Side-chain chemistry at a nanobody interface with flavodoxin

A binding site made mostly of loops poses a problem of water: exposed backbone groups and hydroxyls must find new hydrogen-bond partners when a binder covers them. On bacterial flavodoxin, the site considered here combines a threonine-rich loop with tyrosines, leucines and charged side chains, so a nanobody must accommodate polar and nonpolar surfaces at close quarters. All structures and outcomes below are computed predictions, and none comes from experiment.

Target sequence: MSNGKIGIFFGTETGTTRLIAKKIHKLLGADLADKPVNVNRIQAADLLQYDALILGTPSYGVGDIPGLSAGCLERNWEEFLAQFGQPDLTGKRIAFFGLGAQERYADRFASSLMALYTLFKNLGADMVGDWSTDGYTFEHSASVVEGRFVGLVIDQRTQGMHTEERLRTWVEQVKPLLLETLTSSQAADNLQGATA

Starting nanobody sequence: QVQLQESGGGLVQAGGSLRLSCAASGYTISIGIMGWYRQAPGKEREFVAAIKDPRRIRYADSVKGRFTISRDNAKNTVYLQMNSLKPEDTAVYYCAALDVDVEFLGYWGQGTQVTVSS

Numbering runs sequentially along each chain rather than following an antibody scheme. Every change is made in the binder, and each variant is compared with the parent, the best design up to that point.

1. Glycine 106 to valine alters a CDR3 residue whose backbone hydrogen-bonds to target Arg104. Predicted affinity is lower. The variant has no reliable modelled pose, so its contacts are unknown, but a branched side chain may restrict a backbone conformation that glycine adopts easily.

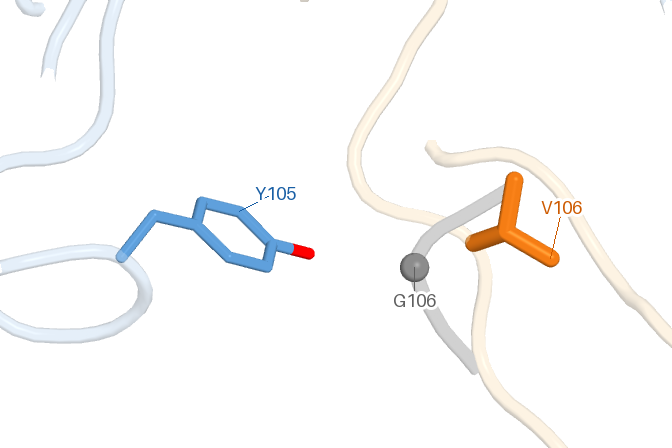
Glycine 106 to valine, overlaid on the parent's pose near target Tyr105, with the old residue gray, the new one orange and target residues blue. Throughout, dashed lines are the polar contacts of just the one model drawn; some don't hold up in repeat predictions, and the text doesn't count them.

2. In CDR2, lysine 52 to tyrosine replaces a side chain that forms a salt bridge with target Glu74 and a hydrogen bond to the backbone of target Glu13. The variant has lower predicted affinity and cannot be placed with confidence. Losing a flexible cation beside acidic residues is a plausible cause.

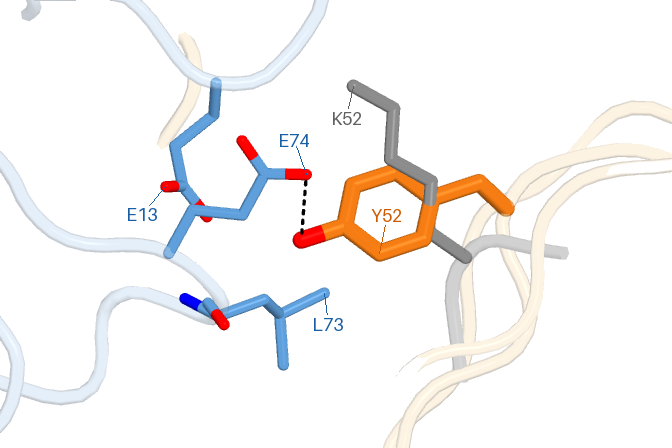
Lysine 52 to tyrosine, with target Glu13, Leu73 and Glu74.

3. Leucine 98 to glutamate accompanies tyrosine 107 to arginine, both in CDR3. The leucine packs against target Glu13 and Thr14, while the tyrosine rests on target Arg104 and hydrogen-bonds to Arg157. Predicted affinity comes out lower, with no dependable pose. Each new charge could face a like charge on the target, although their effects cannot be separated.

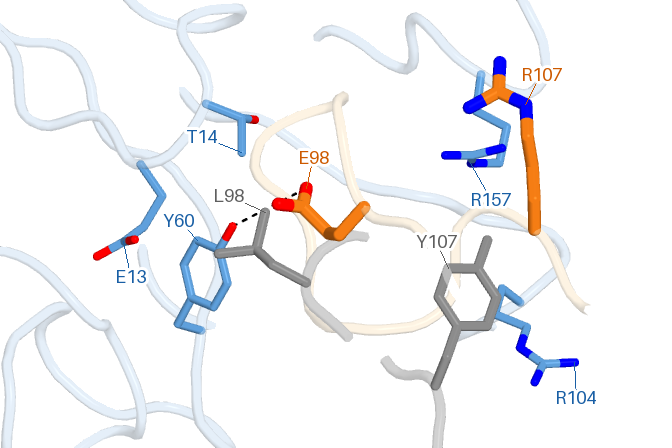
Leucine 98 to glutamate and tyrosine 107 to arginine, with target Glu13, Thr14, Arg104 and Arg157.

4. Lysine 52 to asparagine puts a short amide in place of the side chain that reaches target Glu74 and the Glu13 backbone. Predicted affinity is again lower, and the pose is uncertain. Since both an aromatic and a small polar replacement fare worse, this parent probably benefits from lysine's charge or reach.

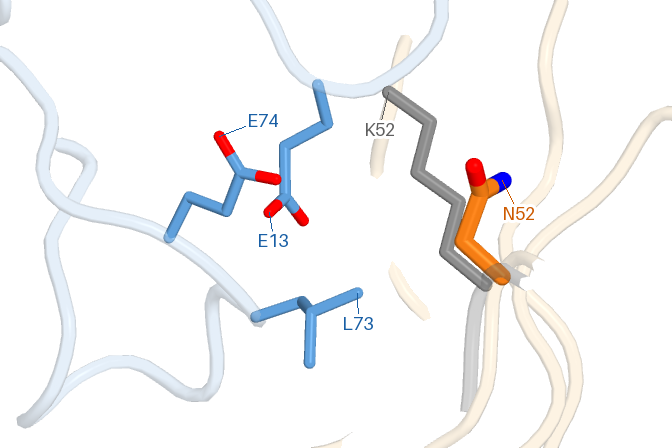
Lysine 52 to asparagine, with target Glu13, Leu73 and Glu74.

5. This variant combines glycine 32 to arginine, glutamate 103 to leucine and glycine 106 to serine. Gly32, in CDR1, only grazes target Thr14, and Gly106 bonds through its backbone to target Arg104. Glu103, in CDR3, hydrogen-bonds to target Thr12 and Thr17 and to the backbone of Glu13, Thr14, Thr16 and Thr17. Predicted affinity is far lower, and no credible pose emerges. Leucine cannot accept those hydrogen bonds, making it the leading suspect, though either glycine change could contribute.

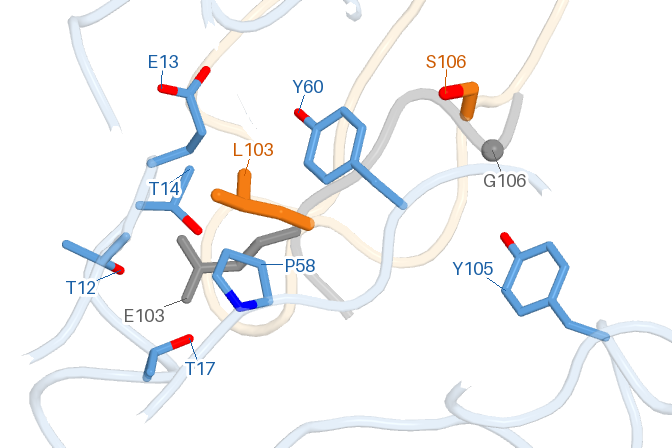
Glutamate 103 to leucine and glycine 106 to serine, overlaid on the parent's pose near target Thr12, Thr14, Thr17 and Tyr105.

6. Phenylalanine 104 to alanine removes a CDR3 ring that packs against target Ser59, Tyr60 and Tyr105. Predicted affinity is higher, and the variant becomes the parent. Alanine keeps only the contact with Tyr60. A gain despite reduced contact suggests that the ring crowds this space or strains the binder's loop.

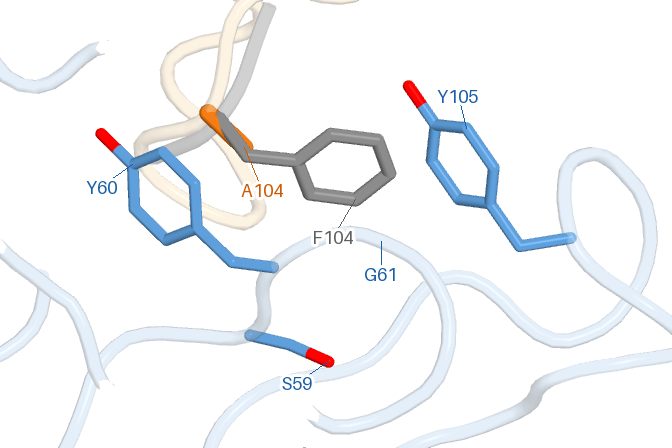
Phenylalanine 104 to alanine, with target Ser59, Tyr60, Gly61 and Tyr105.

7. Aspartate 53 to serine joins aspartate 101 to isoleucine and leucine 105 to isoleucine. Asp53, in CDR2, has no persistent target contact. In CDR3, Asp101 forms a salt bridge with target Arg157, and Leu105 brushes target Tyr60 and Gly71. The result is a far higher predicted affinity, and all three changes are carried forward. Ser53 still makes no lasting contact, Ile101 packs on target Gln156 and Arg157 and bonds through its backbone to Thr16, and Ile105 meets target Gly61. Binder Tyr37 and Phe47 gain packing on target Val62 and Gly71, respectively, while binder Lys52 loses its bonds to Glu13 and Glu74. The interface seems to settle into a new fit, for which no single change can be credited.

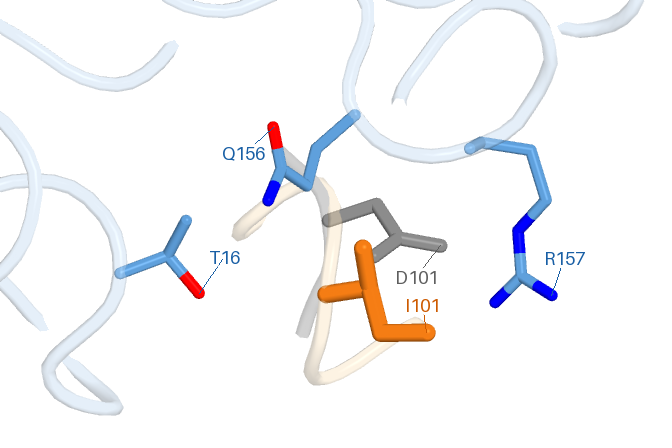
Aspartate 101 to isoleucine, with target Thr16, Gln156 and Arg157.

8. Isoleucine 51 to tyrosine and isoleucine 57 to phenylalanine both lie in CDR2, where Ile51 makes no consistent target contact and Ile57 lightly touches target Leu73. Predicted affinity is higher, so this pair enters the parent. Neither ring adds contact, but binder Ile105 trades its packing on target Gly61 for a backbone-to-backbone hydrogen bond with Tyr60, against which binder Ala104 also packs. The local contacts do not explain the gain, which may be indirect.

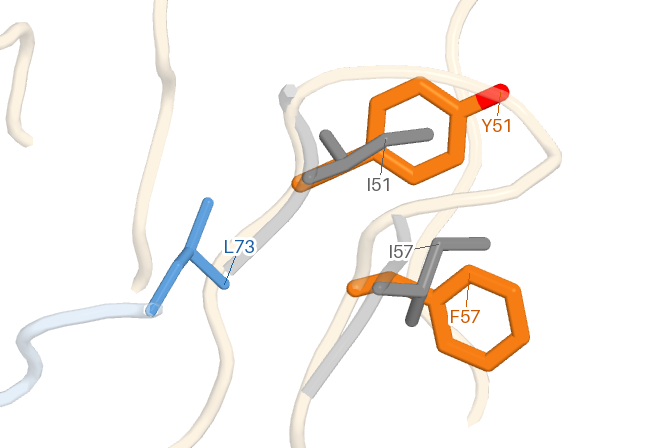
Isoleucine 51 to tyrosine and isoleucine 57 to phenylalanine, with target Leu73.

9. The changes here are arginine 56 to lysine, isoleucine 101 to glutamine and valine 102 to phenylalanine. Arg56, in CDR2, pairs with target Glu74. Ile101 packs on target Gln156 and Arg157 and bonds to Thr16, while Val102 sits against target Gly100, Ala101 and Arg157. Predicted affinity is much lower. Lys56 preserves the salt bridge, but Gln101 retains only the Thr16 bond, and Phe102 lies on Gln156 and Arg157, away from Gly100 and Ala101. Binder Ala104 and Ile105 both lose target Tyr60, suggesting that the larger ring may displace CDR3.

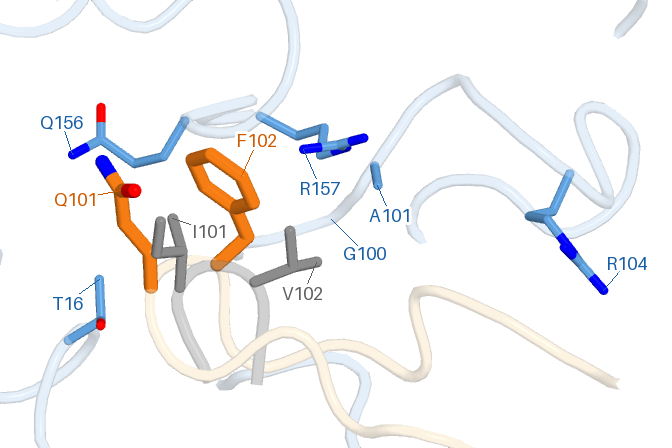
Isoleucine 101 to glutamine and valine 102 to phenylalanine, with target Thr16, Gly100, Ala101, Gln156 and Arg157.

10. Isoleucine 101 to alanine and valine 102 to threonine revisit the residues that cover target Gly100, Ala101, Gln156 and Arg157. Together they give lower predicted affinity. Both keep their packing partners, but position 101 loses its backbone bond to target Thr16, and binder Ala104 leaves Tyr60. Reduced nonpolar surface may be responsible, since alanine is smaller and threonine swaps a methyl group for a hydroxyl.

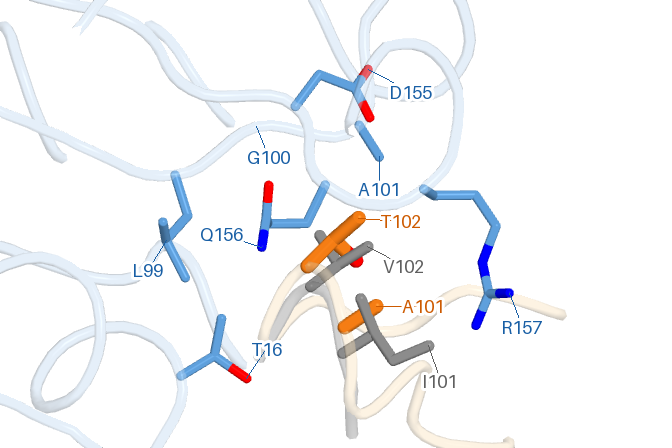
Isoleucine 101 to alanine and valine 102 to threonine, with target Thr16, Gly100, Ala101, Gln156 and Arg157.

11. Arginine 58 to aspartate is combined with isoleucine 101 to valine and glycine 106 to glutamate. Arg58, in CDR2, hydrogen-bonds to the backbone of target Leu68 and Cys72. Ile101 contacts target Thr16, Gln156 and Arg157, and the Gly106 backbone now bonds to target Tyr105. The variant is far lower in predicted affinity, and its placement is unresolved. Aspartate cannot replace arginine as a donor to backbone carbonyls, and losing the glycine may add strain.

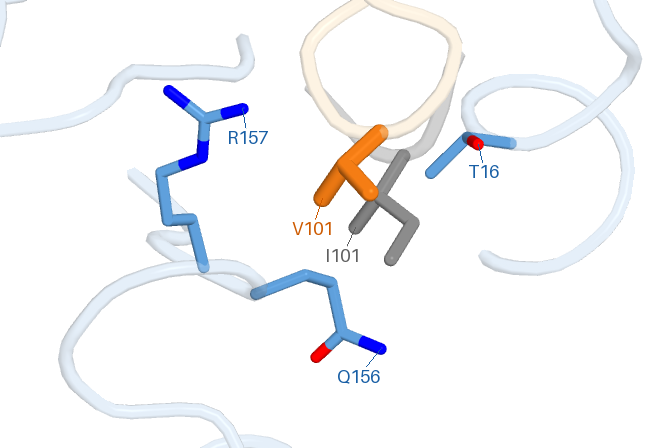
Isoleucine 101 to valine, with target Thr16, Gln156 and Arg157.

12. Leucine 98 to phenylalanine enlarges a residue that now packs on target Tyr60, while glutamate 103 to isoleucine replaces the carboxylate held by the target loop from Thr12 to Thr17. A far lower predicted affinity follows, without a trustworthy pose. Isoleucine would leave that loop's donors unpartnered, a likely cost that obscures any effect of the phenylalanine.

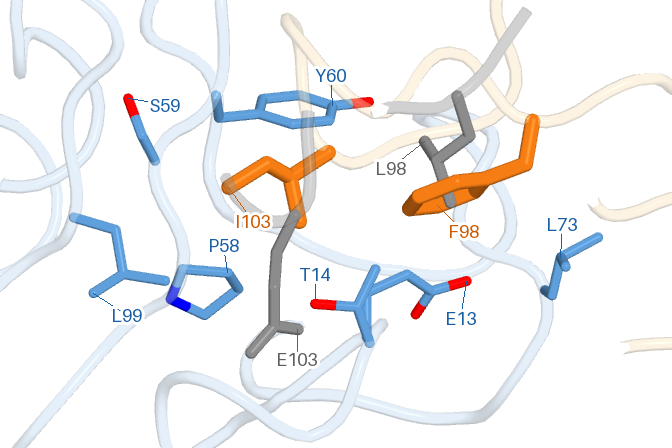
Leucine 98 to phenylalanine and glutamate 103 to isoleucine, with target Glu13, Thr14, Pro58 and Tyr60.

13. Isoleucine 33 to proline, in CDR1, comes with valine 102 to tyrosine and glutamate 103 to lysine. Ile33 packs on target Leu73, Val102 on target Gly100, Ala101 and Arg157, and Glu103 bonds into the threonine-rich loop. Predicted affinity is much lower, and the model settles on no convincing arrangement. Lysine offers a cation to a pocket apparently suited to an anion, while proline and the bulky tyrosine could each disturb the fit.

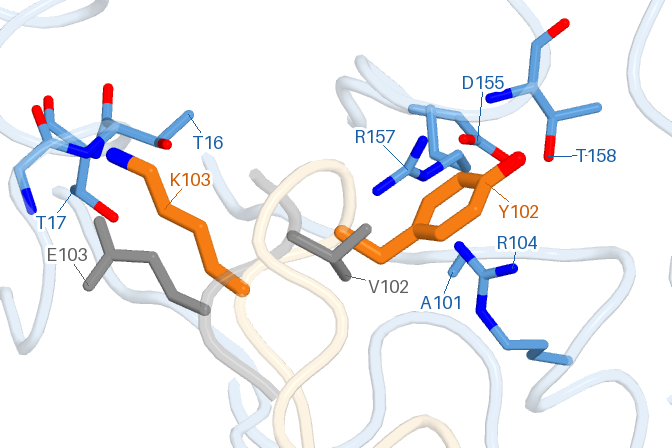
Valine 102 to tyrosine and glutamate 103 to lysine, overlaid on the parent's pose near target Gly15, Thr16, Thr17, Ala101 and Arg157.

14. Leucine 98 to glutamine, aspartate 99 to isoleucine and isoleucine 101 to leucine all fall in CDR3. Leu98 rests on target Tyr60, Asp99 forms salt bridges with target Arg104 and Arg157, and Ile101 contacts target Thr16, Gln156 and Arg157. The combination has far lower predicted affinity. Gln98 hydrogen-bonds to Tyr60, Ile99 merely packs against the arginines, and Leu101 keeps its packing but loses the Thr16 bond. Leaving the arginines without their counter-charge is probably costly, although that change is not tested alone.

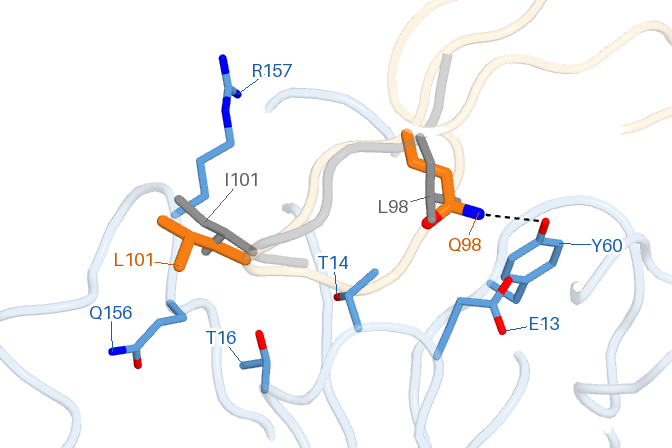
Leucine 98 to glutamine and isoleucine 101 to leucine, with target Thr16, Tyr60, Gln156 and Arg157.

15. Glutamate 103 to asparagine is made alongside alanine 104 to phenylalanine and tyrosine 107 to tryptophan. Glu103 engages the threonine-rich loop, Ala104 packs on target Tyr60 and Tyr105, and Tyr107 packs against and hydrogen-bonds to target Arg104. Predicted affinity is far lower, with no secure pose. Asparagine is polar but lacks glutamate's length and charge, and the ring restored at 104 is the one disfavored in variant 6; both may contribute.

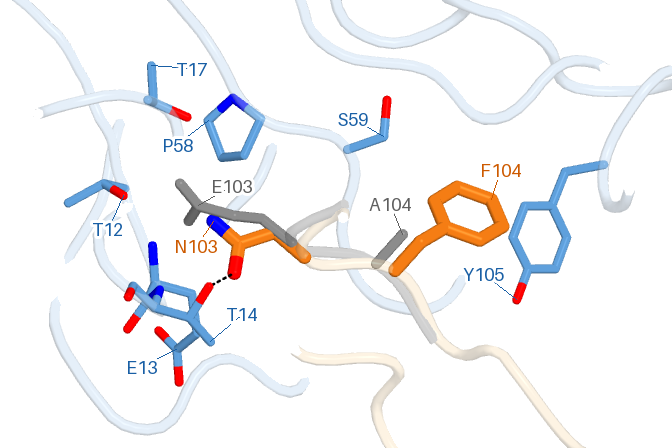
Glutamate 103 to asparagine and alanine 104 to phenylalanine, with target Thr12, Thr14, Thr17, Ser59 and Tyr105.

The best design overall is variant 8, which has a confidently modelled interface and far higher predicted affinity than the starting nanobody. It carries Tyr51, Ser53, Phe57, Ile101, Ala104 and Ile105.

Final sequence: QVQLQESGGGLVQAGGSLRLSCAASGYTISIGIMGWYRQAPGKEREFVAAYKSPRRFRYADSVKGRFTISRDNAKNTVYLQMNSLKPEDTAVYYCAALDVIVEAIGYWGQGTQVTVSS

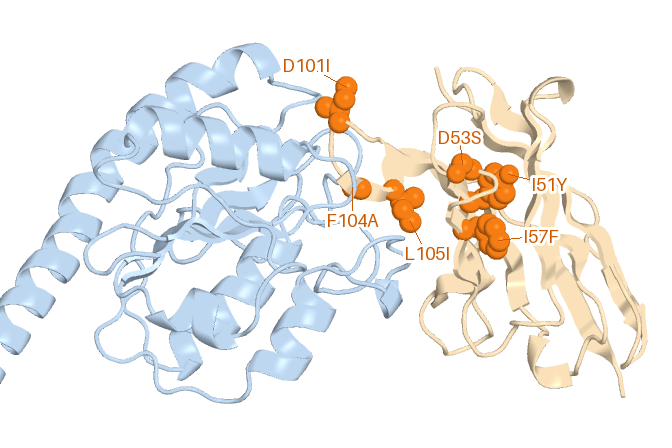
The final complex, with the target pale blue, the binder pale orange and side chains that differ from the start as orange spheres.

The predictions favor a binder whose CDR3 sets a glutamate at position 103 into the target loop from Thr12 to Thr17. Every variant replacing it fares far worse, though each also carries other changes. Around it, the favored binder residues are an aspartate at 99 facing target Arg104 and Arg157, isoleucine at 101 and valine at 102 against the target surface near Arg157, and Leu98, Ala104 and Ile105 against target Tyr60. Glycine is preferred at 106, followed by a tyrosine that meets target Arg104.

Outside CDR3, the modelled interface uses binder Arg58 to donate hydrogen bonds to the backbone of target Leu68 and Cys72, Arg56 to pair with target Glu74, and Ile33, Ala50 and Lys52 to cover target Leu73. Single changes argue against phenylalanine at 104, valine at 106 and, in the starting design, tyrosine or asparagine at 52. Combined changes argue more tentatively against aromatic residues at 102 and against removing the charges at 58, 99 or 103.